# Nanobody design against an Actinomycetes response regulator

The target is a response regulator transcription factor from Actinomycetes, possibly a single domain of it.

Target sequence: MRAVTRGKRADPGILEQLAPREREVLAAIGRGYDNAEIGERLFISPATARTYVGRLLTKLEARDRARLIVIAHASGLLDAEAPFPGE

Starting nanobody, numbered sequentially along the chain: QVQLQESGGGLVQAGGSLRLSCAASGRPLIDYDVGWFRQAPGKEREFVAAIRSDDDAANYADSVKGRFTISRDNAKNTVYLQMNSLKPEDTAVYYCAAKKIGYGRPSPIYWGQGTQVTVSS

Folding the sequences together gives this model.
């Protein structure tokens, strides 16, 4: 049965290495937000959003933002119906 | 649901100071990231400052860094924006907003009605 999902895609451990705010930024990237939109949604400056994007590129060994979008979708972060942590 | 009410806006000369207040009801603000945004006529709303729920870390737009200070008073369920060295370009409607950490999922943002700040030269 191919229904078995490895952490919602190919790399179930990728989210564990991310701080909570890094996960929020990665999810926003996956939703197609630019740095200004990330800042508005996550209550950080666009400059701070840019810094998080750079950290994500390095930490996740992604060559560009397009790769981060792919990773966000593959990781399962974008499941709108998953419960909030700690609830 | 959290309800937010801004106050403290007004008219001030360039170089002056104002303190904005964002008082909350319905929920304790300690559980929320709280931010200030502003919108000048004909411009898009922009981020000004925010204070995080989990560690009280503050984040500022480059245009206000060093002049504005955000702080939280949990006993009064209120967040403040101290605005010093005001410039005419700070003229805008200032909005308080609150949200919980979404941990990668969308979370609703609750907005106040806004308070006008006008800085005359």
């Amino acid at each position: 049965m191919r229904a078995v999902t490895r952490g919602k895609r190919a790399d179930p451990g990728i989210l564990e290495q991310l701080a909570p705010r890094e996960r929020e930024v990665l999810a926003a990237i996956g939703r197609g937000y630019d740095n200004a939109e990330i800042g508005e949604r996550l209550f950080i400056s666009p400059a701070t959003a840019r810094t998080y994007v750079g950290r994500l590129l390095t930490k996740l060994e992604a060559r560009d933002r397009a790769r981060l979008i792919v990773i966000a979708h593959a990781s399962g972060l974008l499941d709108a119906e998953a419960p909030f942590p700690g609830e | 649901q959290v309800q937010l009410q801004e106050s403290g806006g007004g008219l001030v000369q360039a170089g002056g100071s104002l303190r904005l207040s964002c008082a909350a009801s319905g929920r304790p603000l300690i559980d929320y990231d709280v931010g200030w945004f502003r919108q000048a006529p004909g411009k898009e709303r922009e981020f000004v400052a925010a204070i995080r729920s989990d560690d009280d870390a503050a984040n500022y737009a480059d245009s206000v860094k060093g002049r504005f200070t955000i702080s939280r008073d949990n006993a009064k369920n209120t967040v403040y924006l101290q605005m010093n060295s005001l410039k005419p370009e700070d003229t805008a409607v200032y909005y308080c907003a609150a949200k919980k950490i979404g941990y990668g999922r969308p979370s609703p943002i609750y907005w106040g009605q806004g308070t006008q700040v006008t800085v005359s030269s």

All structures and outcomes here are computational predictions, assessed at the binding interface rather than measured.

## 1. Gly104Trp and Arg105Phe

In the binder's CDR3, the Gly104 backbone hydrogen-bonds to target Arg31, while Arg105 hydrogen-bonds to the target's Ala82 backbone and rests against its Phe84. The predicted outcome for target engagement is a loss, so the starting design remains the current lead.

Phe105 lies against target Ala27, Ala28, Arg31, Tyr33 and Arg41, but Trp104 only grazes the surface. Both hydrogen bonds disappear, as does binder Asp54's salt bridge to target Arg21. The added aromatic contact apparently cannot compensate.

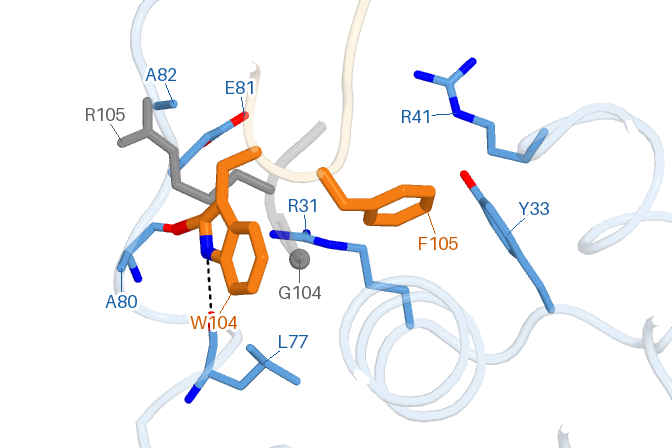
Gly104Trp and Arg105Phe near target Arg31, Tyr33 and Arg41, with old side chains gray, new ones orange and target residues blue. Dashes in these pictures mark polar contacts in a single prediction; the text follows the consensus of the predictions, so the two can differ.

## 2. Gly35Arg and Asp54Trp

Binder Gly35, in CDR1, just brushes target Phe43, and Asp54, in CDR2, forms a salt bridge with target Arg21. With these replacements, the binder likely ranks far below the current lead.

No reliable complex emerges. Tryptophan cannot supply the negative charge, and arginine may crowd the space near target Phe43; either could be responsible.

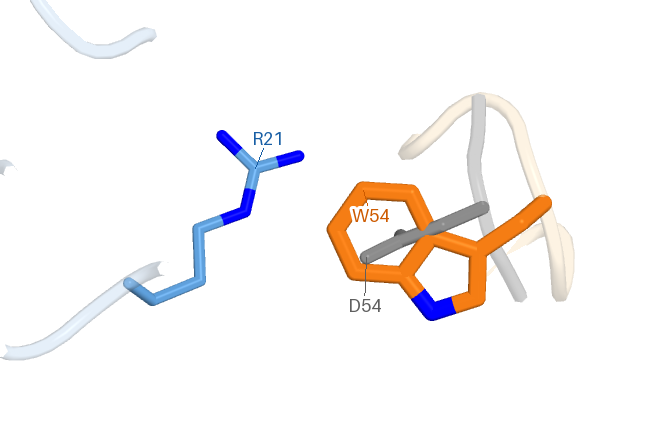
Asp54Trp and target Arg21, with the variant overlaid on the earlier pose.

## 3. Val34Thr and Arg52Met

Binder Val34, in CDR1, skims target Phe43. Arg52, in CDR2, lies against target Arg21, bringing like charges together. These replacements likely make a tighter binder, and the variant becomes the current lead.

Met52 keeps the Arg21 contact and adds target Ile44, while Thr34 remains peripheral. Binder Ser107 gains target Phe84, though Asn59 loses some contacts. Relieving repulsion with a flexible, neutral side chain is a plausible explanation, but the replacements are not tested separately.

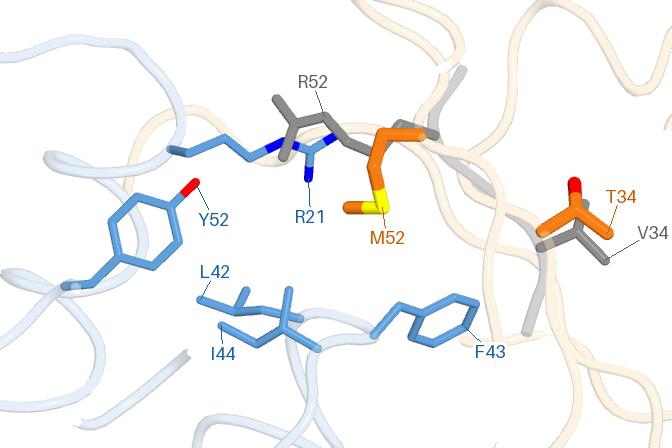
Val34Thr and Arg52Met with target Arg21, Phe43 and Ile44.

## 4. Thr34Gly and Ile109Pro

Binder Thr34 has little contact with target Phe43, whereas Ile109, in CDR3, rests on target Arg41 and Phe43. This variant is predicted to bind much less tightly than the current lead.

Its placement is uncertain. Glycine loosens a backbone and proline restricts one, so either may disturb the surface that receives target Phe43.

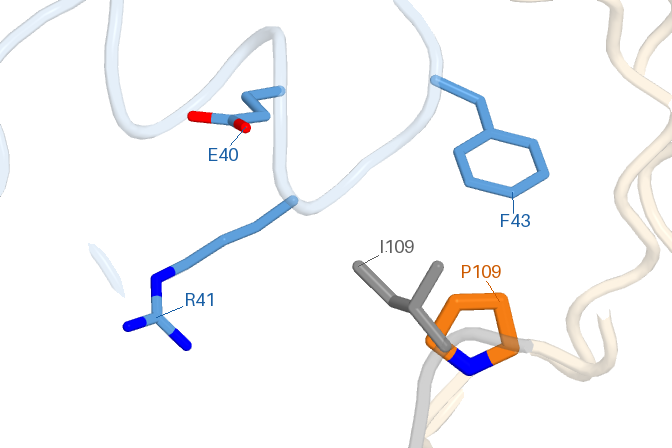
Ile109Pro beside target Glu40, Arg41 and Phe43.

## 5. Asp54Gln and Asn59Ile

In CDR2, binder Asp54 pairs with target Arg21, and Asn59 touches target Ile44. The computed effect on engagement is a large loss.

The model finds no dependable binding mode. Glutamine removes the charge, while branched, nonpolar isoleucine may fit poorly where asparagine sits.

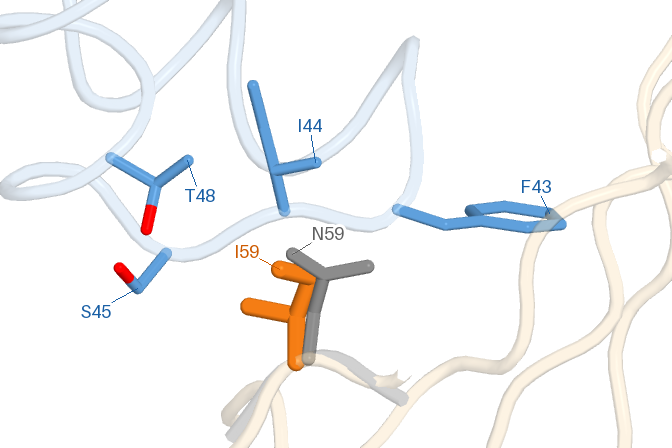
Asn59Ile near target Ile44, Ser45 and Thr48.

## 6. Asp33Tyr and Thr34Tyr

Binder Asp33, in CDR1, makes a salt bridge with target Arg21 but also sits near the like-charged target Glu24. Thr34 grazes target Phe43. With both tyrosines, the binder is expected to rank far below the current lead.

It cannot be placed with confidence. Losing the salt bridge may outweigh any relief of repulsion, and adjacent rings could also distort the loop.

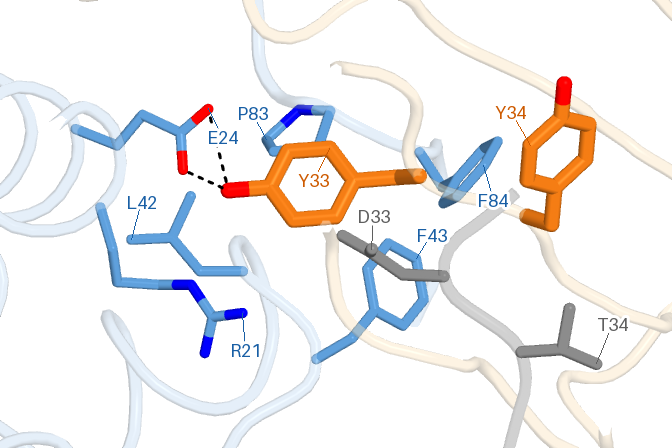
Asp33Tyr and Thr34Tyr with target Arg21, Glu24 and Phe43.

## 7. Asp54Ala and Ser107Ala

Binder Asp54 pairs with target Arg21. Ser107, in CDR3, touches target Phe84 and hydrogen-bonds through its backbone to target Arg41. The replacements likely give a looser binder than the current lead.

Ala107 preserves both interactions, but Ala54 has no consistent partner, and binder Ile101 loses target Arg21. The missing salt bridge is the likelier cause.

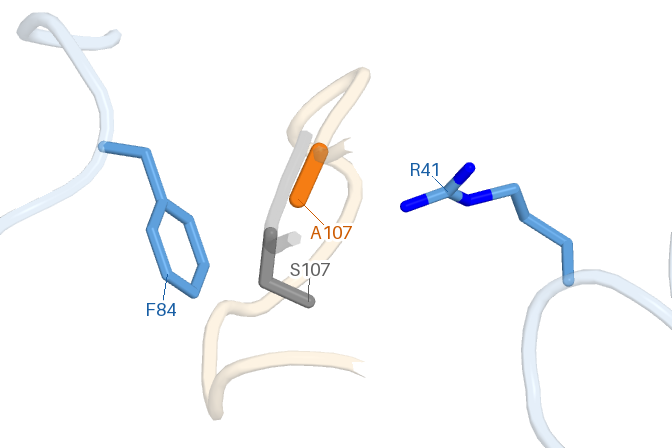
Ser107Ala with target Arg41 and Phe84.

## 8. Asp54Asn and Tyr110Gly

Binder Asp54 offers its charge to target Arg21, and Tyr110, in CDR3, hydrogen-bonds to target Glu87. The variant is modelled as binding less tightly than the current lead.

Neither new residue holds a contact, and binder Ser107 loses target Phe84. Asparagine has nearly aspartate's shape, suggesting that charge matters at position 54, although removing the tyrosine may also contribute.

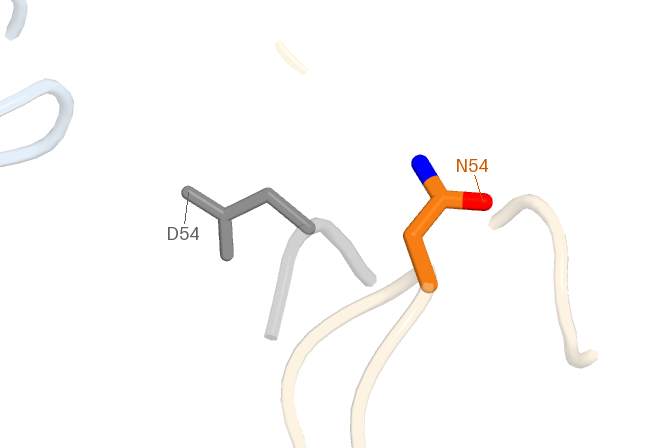
Asp54Asn with the two binders superimposed and no target residue close enough to draw.

## 9. Ser53Trp and Asn59Leu

In CDR2, binder Ser53 lightly touches target Arg21, and Asn59 meets target Ile44. The predicted result is a large loss of engagement.

No trustworthy arrangement is found. Both nonpolar replacements at position 59 accompany this result, hinting that asparagine is preferred, but tryptophan's bulk is another explanation.

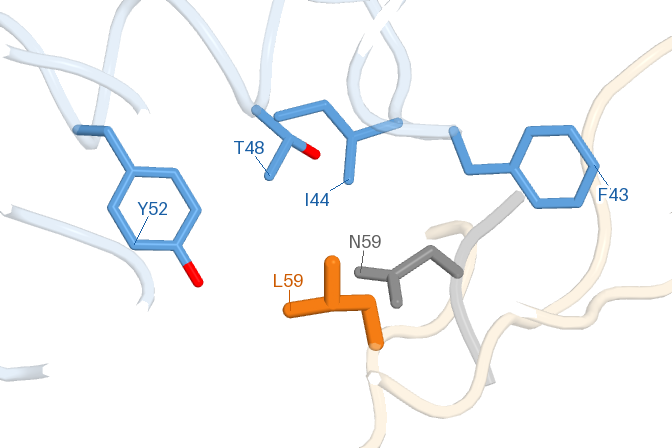
Asn59Leu near target Phe43, Ile44 and Thr48.

## 10. Ser53Ala and Ala97Thr

Binder Ser53 is at the edge of target Arg21, while Ala97, at the base of CDR3, sits against target Phe43. With these replacements, the binder likely falls far below the current lead.

The new residues keep essentially the same contacts, which leave so large a drop unexplained.

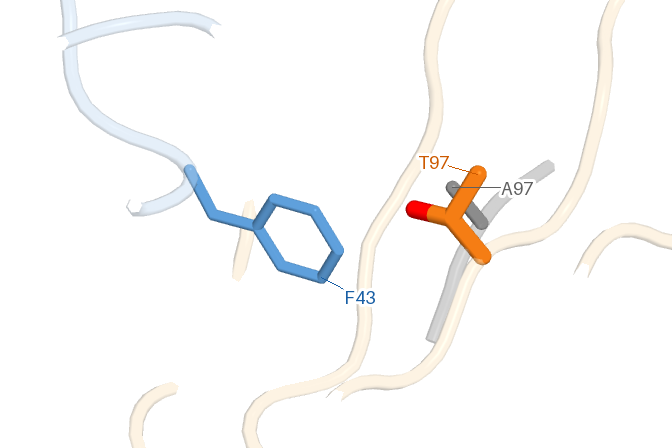
Ala97Thr beside target Phe43.

## 11. Asp33Tyr and Tyr110Leu

Binder Asp33 pairs with target Arg21 close to target Glu24, and Tyr110 hydrogen-bonds to target Glu87. These replacements likely make the binder much looser than the current lead.

The complex is not reliably modelled. Tyrosine cannot form the salt bridge and leucine's side chain cannot form the hydrogen bond, so both losses may matter.

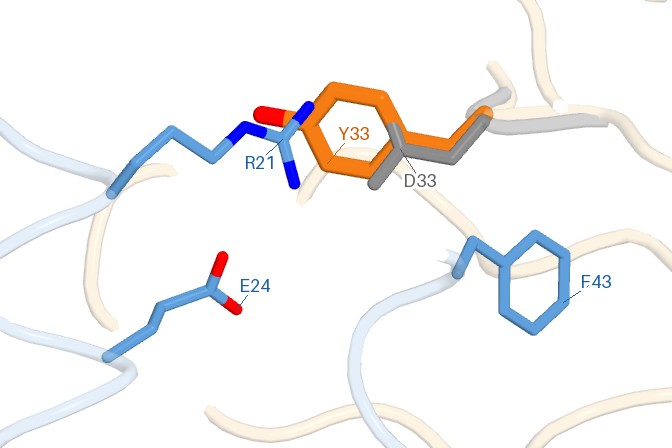
Asp33Tyr with target Arg21, Glu24 and Phe43, overlaid on the earlier pose.

## 12. Ala97Leu and Pro106Leu

In CDR3, binder Ala97 contacts target Phe43, and Pro106 leans on target Arg31. This variant is expected to bind less tightly than the current lead.

Leu97 retains Phe43, and Leu106 extends from Arg31 to target Tyr33 and Arg41. Broader contact is evidently not enough; losing proline's rigidity or alanine's close fit may offset it.

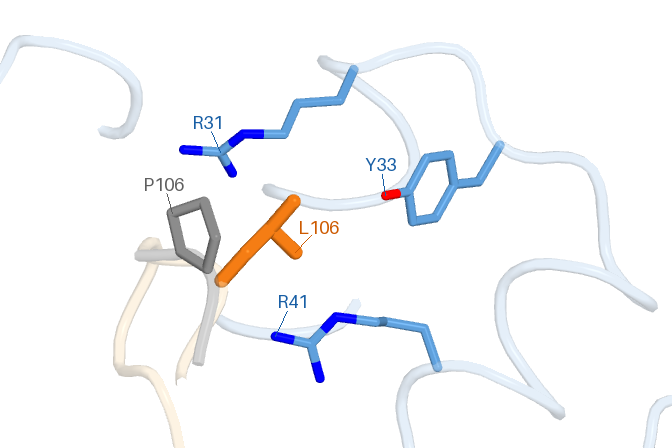
Pro106Leu with target Arg31, Tyr33 and Arg41.

## 13. Gly35Phe and Lys99Gln

Binder Gly35 brushes target Phe43. Lys99, in CDR3, lies along that ring and forms a salt bridge with target Glu24, despite the nearby positive charge of target Arg21. The computed outcome for engagement is a large loss.

No convincing complex results. Glutamine gives up the salt bridge, and phenylalanine may occupy space that the target's ring needs.

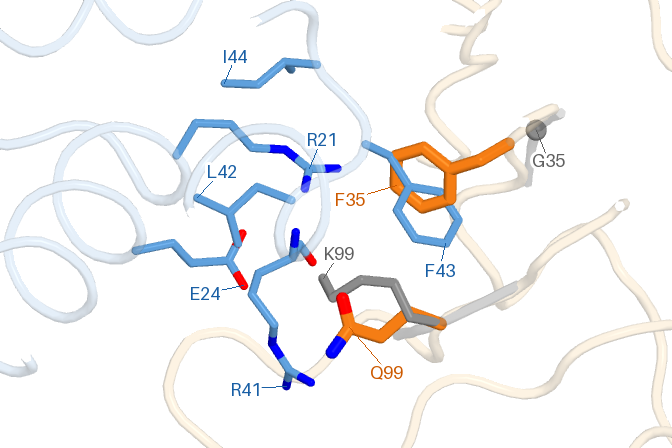
Gly35Phe and Lys99Gln with target Arg21, Glu24 and Phe43, overlaid on the earlier pose.

## 14. Thr34Arg and Ser107Tyr

Binder Thr34 skims target Phe43, while Ser107 touches target Phe84 and makes a backbone hydrogen bond to target Arg41. With these replacements, the binder likely ranks alongside the current lead, which is retained.

Arg34 stays peripheral. Tyr107 loses Phe84 but keeps the hydrogen bond, which needs no particular side chain, and binder Lys99 gains target Leu42. Size alone therefore seems not to explain the earlier result with tyrosine at position 34.

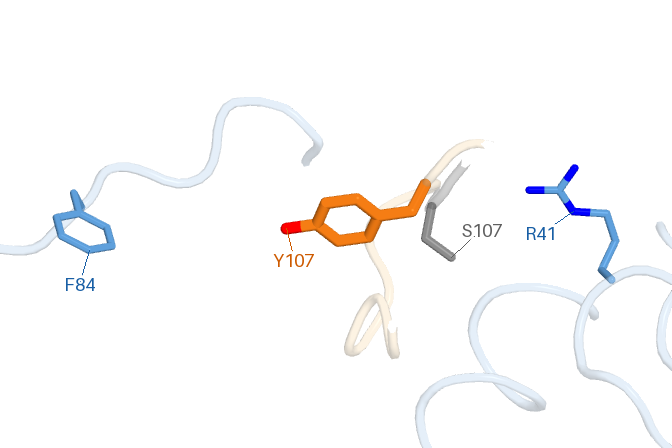
Ser107Tyr with target Arg41 and Phe84.

## 15. Lys100Pro and Ile101Leu

In CDR3, binder Lys100 hardly reaches target Phe84, and Ile101 contacts target Arg21 and Glu24. These replacements likely make a tighter binder, and the variant becomes the current lead, keeping Thr34 and Met52.

Pro100 nestles against target Phe84 and Pro85, while Leu101 adds target Pro20 to its partners. Binder Lys99 gains target Arg41 and Leu42, and Tyr103 gains target Arg23. Proline may steady the loop while offering a nonpolar face, and leucine's different branching may fit the helix better. Their individual contributions are unknown.

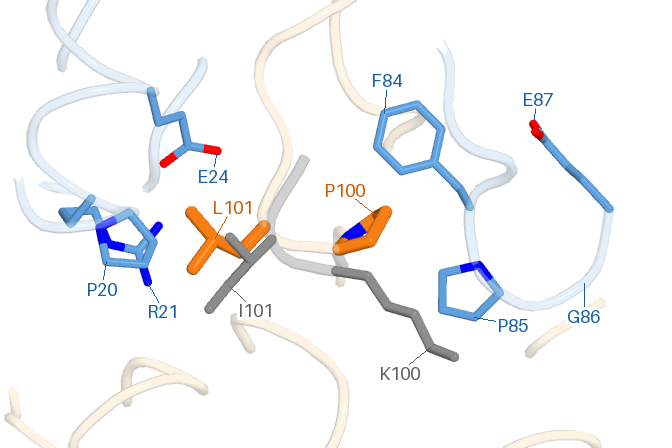
Lys100Pro and Ile101Leu with target Pro20, Arg21, Glu24, Phe84 and Pro85.

## 16. Pro100Ser and Arg105Leu

Binder Pro100 rests on target Phe84 and Pro85. Arg105 also touches Phe84 and, in the current lead, forms a salt bridge with target Glu87. The variant is predicted to bind far less tightly.

Ser100 only grazes target Glu24, and Leu105 meets target Ala80 instead. The contacts just gained by binder Lys99 and Tyr103 vanish too. Together, the replacements appear to weaken the hold on the target's C-terminal tail.

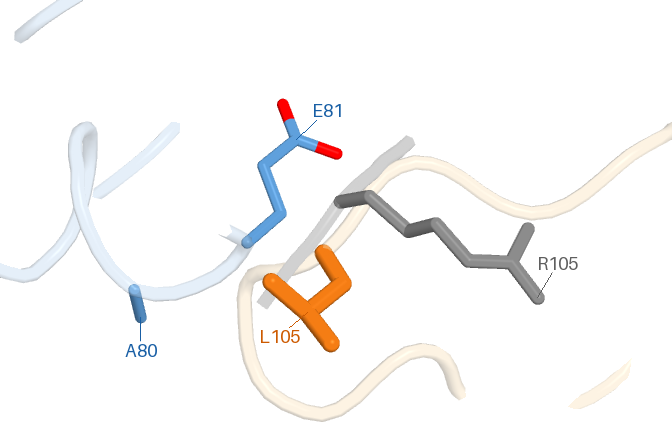
Arg105Leu near target Ala80 and Glu81, with the two binders superimposed.

## 17. Ala98Gln and Leu101Val

In CDR3, binder Ala98 makes only glancing contact with target Phe43, while Leu101 spans target Pro20, Arg21 and Glu24. The modelled effect on engagement is a large loss.

Val101 retains only Glu24, suggesting that it is too short to cover this patch. Gln98 remains marginal at the interface, though it could affect the loop's shape.

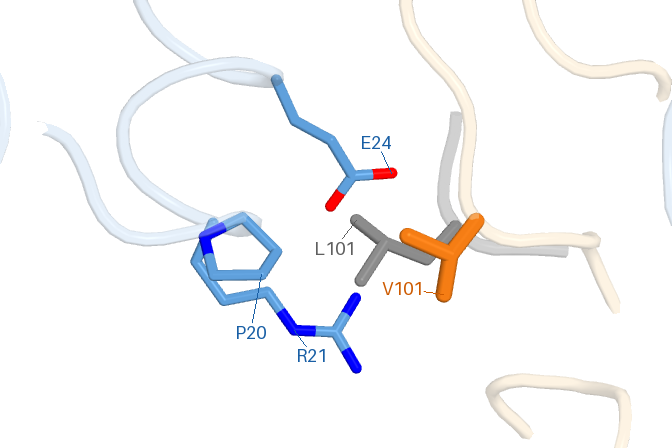
Leu101Val with target Pro20, Arg21 and Glu24.

## 18. Asp33Asn and Ser107Pro

Binder Asp33 forms its salt bridge with target Arg21 near target Glu24, and Ser107 touches target Phe84. With these replacements, the binder likely ranks far below the current lead.

Its position on the target is unresolved. Even the conservative asparagine removes the charge, while proline could impose an unsuitable bend on CDR3.

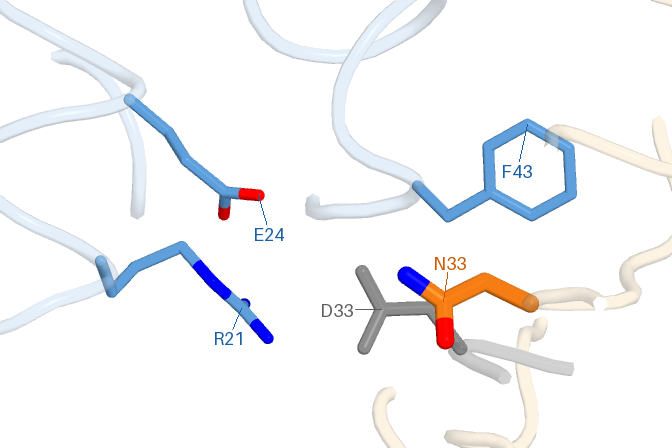
Asp33Asn with target Arg21, Glu24 and Phe43.

## 19. Lys99Trp and Gly102Asp

Binder Lys99 pairs with target Glu24 and lies against target Arg41, Leu42 and Phe43, with target Arg21 nearby. Gly102, also in CDR3, brushes target Glu24 and Phe84. These replacements likely make a much looser binder than the current lead.

The binder adopts a different pose, with Trp99 against target Arg65, Ala66 and Ile69, and Asp102 just reaching target Arg63. Removing a positive charge and adding a negative one near Glu24 plausibly disfavors the original site.

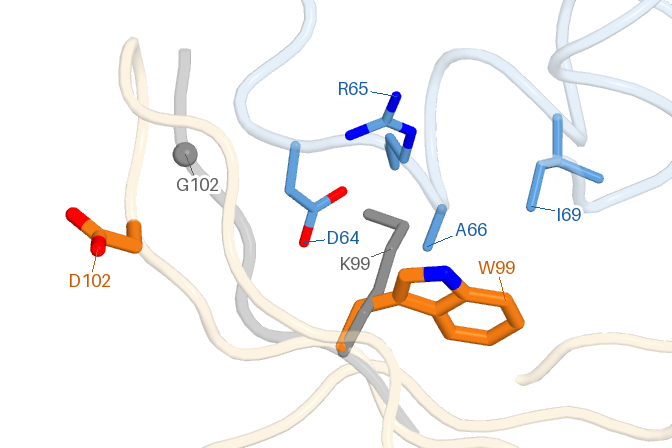
Lys99Trp and Gly102Asp with target Arg65, Ala66 and Ile69, and the two binders superimposed.

## What the predictions favor

The best design overall is variant 15, carrying Val34Thr, Arg52Met, Lys100Pro and Ile101Leu. Its interface is confidently modelled, and it is predicted to rank far above the starting design.

Final sequence: QVQLQESGGGLVQAGGSLRLSCAASGRPLIDYDTGWFRQAPGKEREFVAAIMSDDDAANYADSVKGRFTISRDNAKNTVYLQMNSLKPEDTAVYYCAAKPLGYGRPSPIYWGQGTQVTVSS

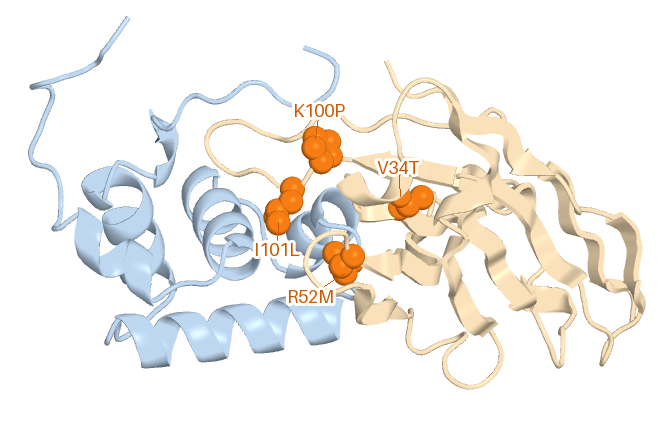
The whole final complex, with the target pale blue, the binder pale orange and side chains that differ from the start as orange spheres.

Because replacements come in pairs, preferences at single positions remain inferences. The predictions favor complementary charges along the target helix bearing Arg21 and Glu24. Binder Asp33 and Asp54 pair with the arginine, neutral Met52 lies beside it, and Lys99 pairs with the glutamate. Leu101 provides nonpolar cover with enough reach to include target Pro20.

Target Phe43 sits among binder Phe37, Phe47, Ala50, Ala97, Lys99 and Ile109. Here the models favor a largely nonpolar cradle, with Gly35 and Ala97 kept small and Asn59 retained beside target Ile44.

Along the target's tail, they favor binder Pro100 against Phe84 and Pro85, and Arg105 paired with Glu87. The backbones of binder Tyr103 and Gly104 hydrogen-bond to target Arg31, with Pro106 alongside. Binder positions 34 and 107 appear to allow some variety.

The predictions argue against neutralizing binder Asp33, Asp54 or Lys99, restoring a positive charge at position 52, filling the space around target Phe43, or trading CDR3's polar interactions for hydrophobic bulk.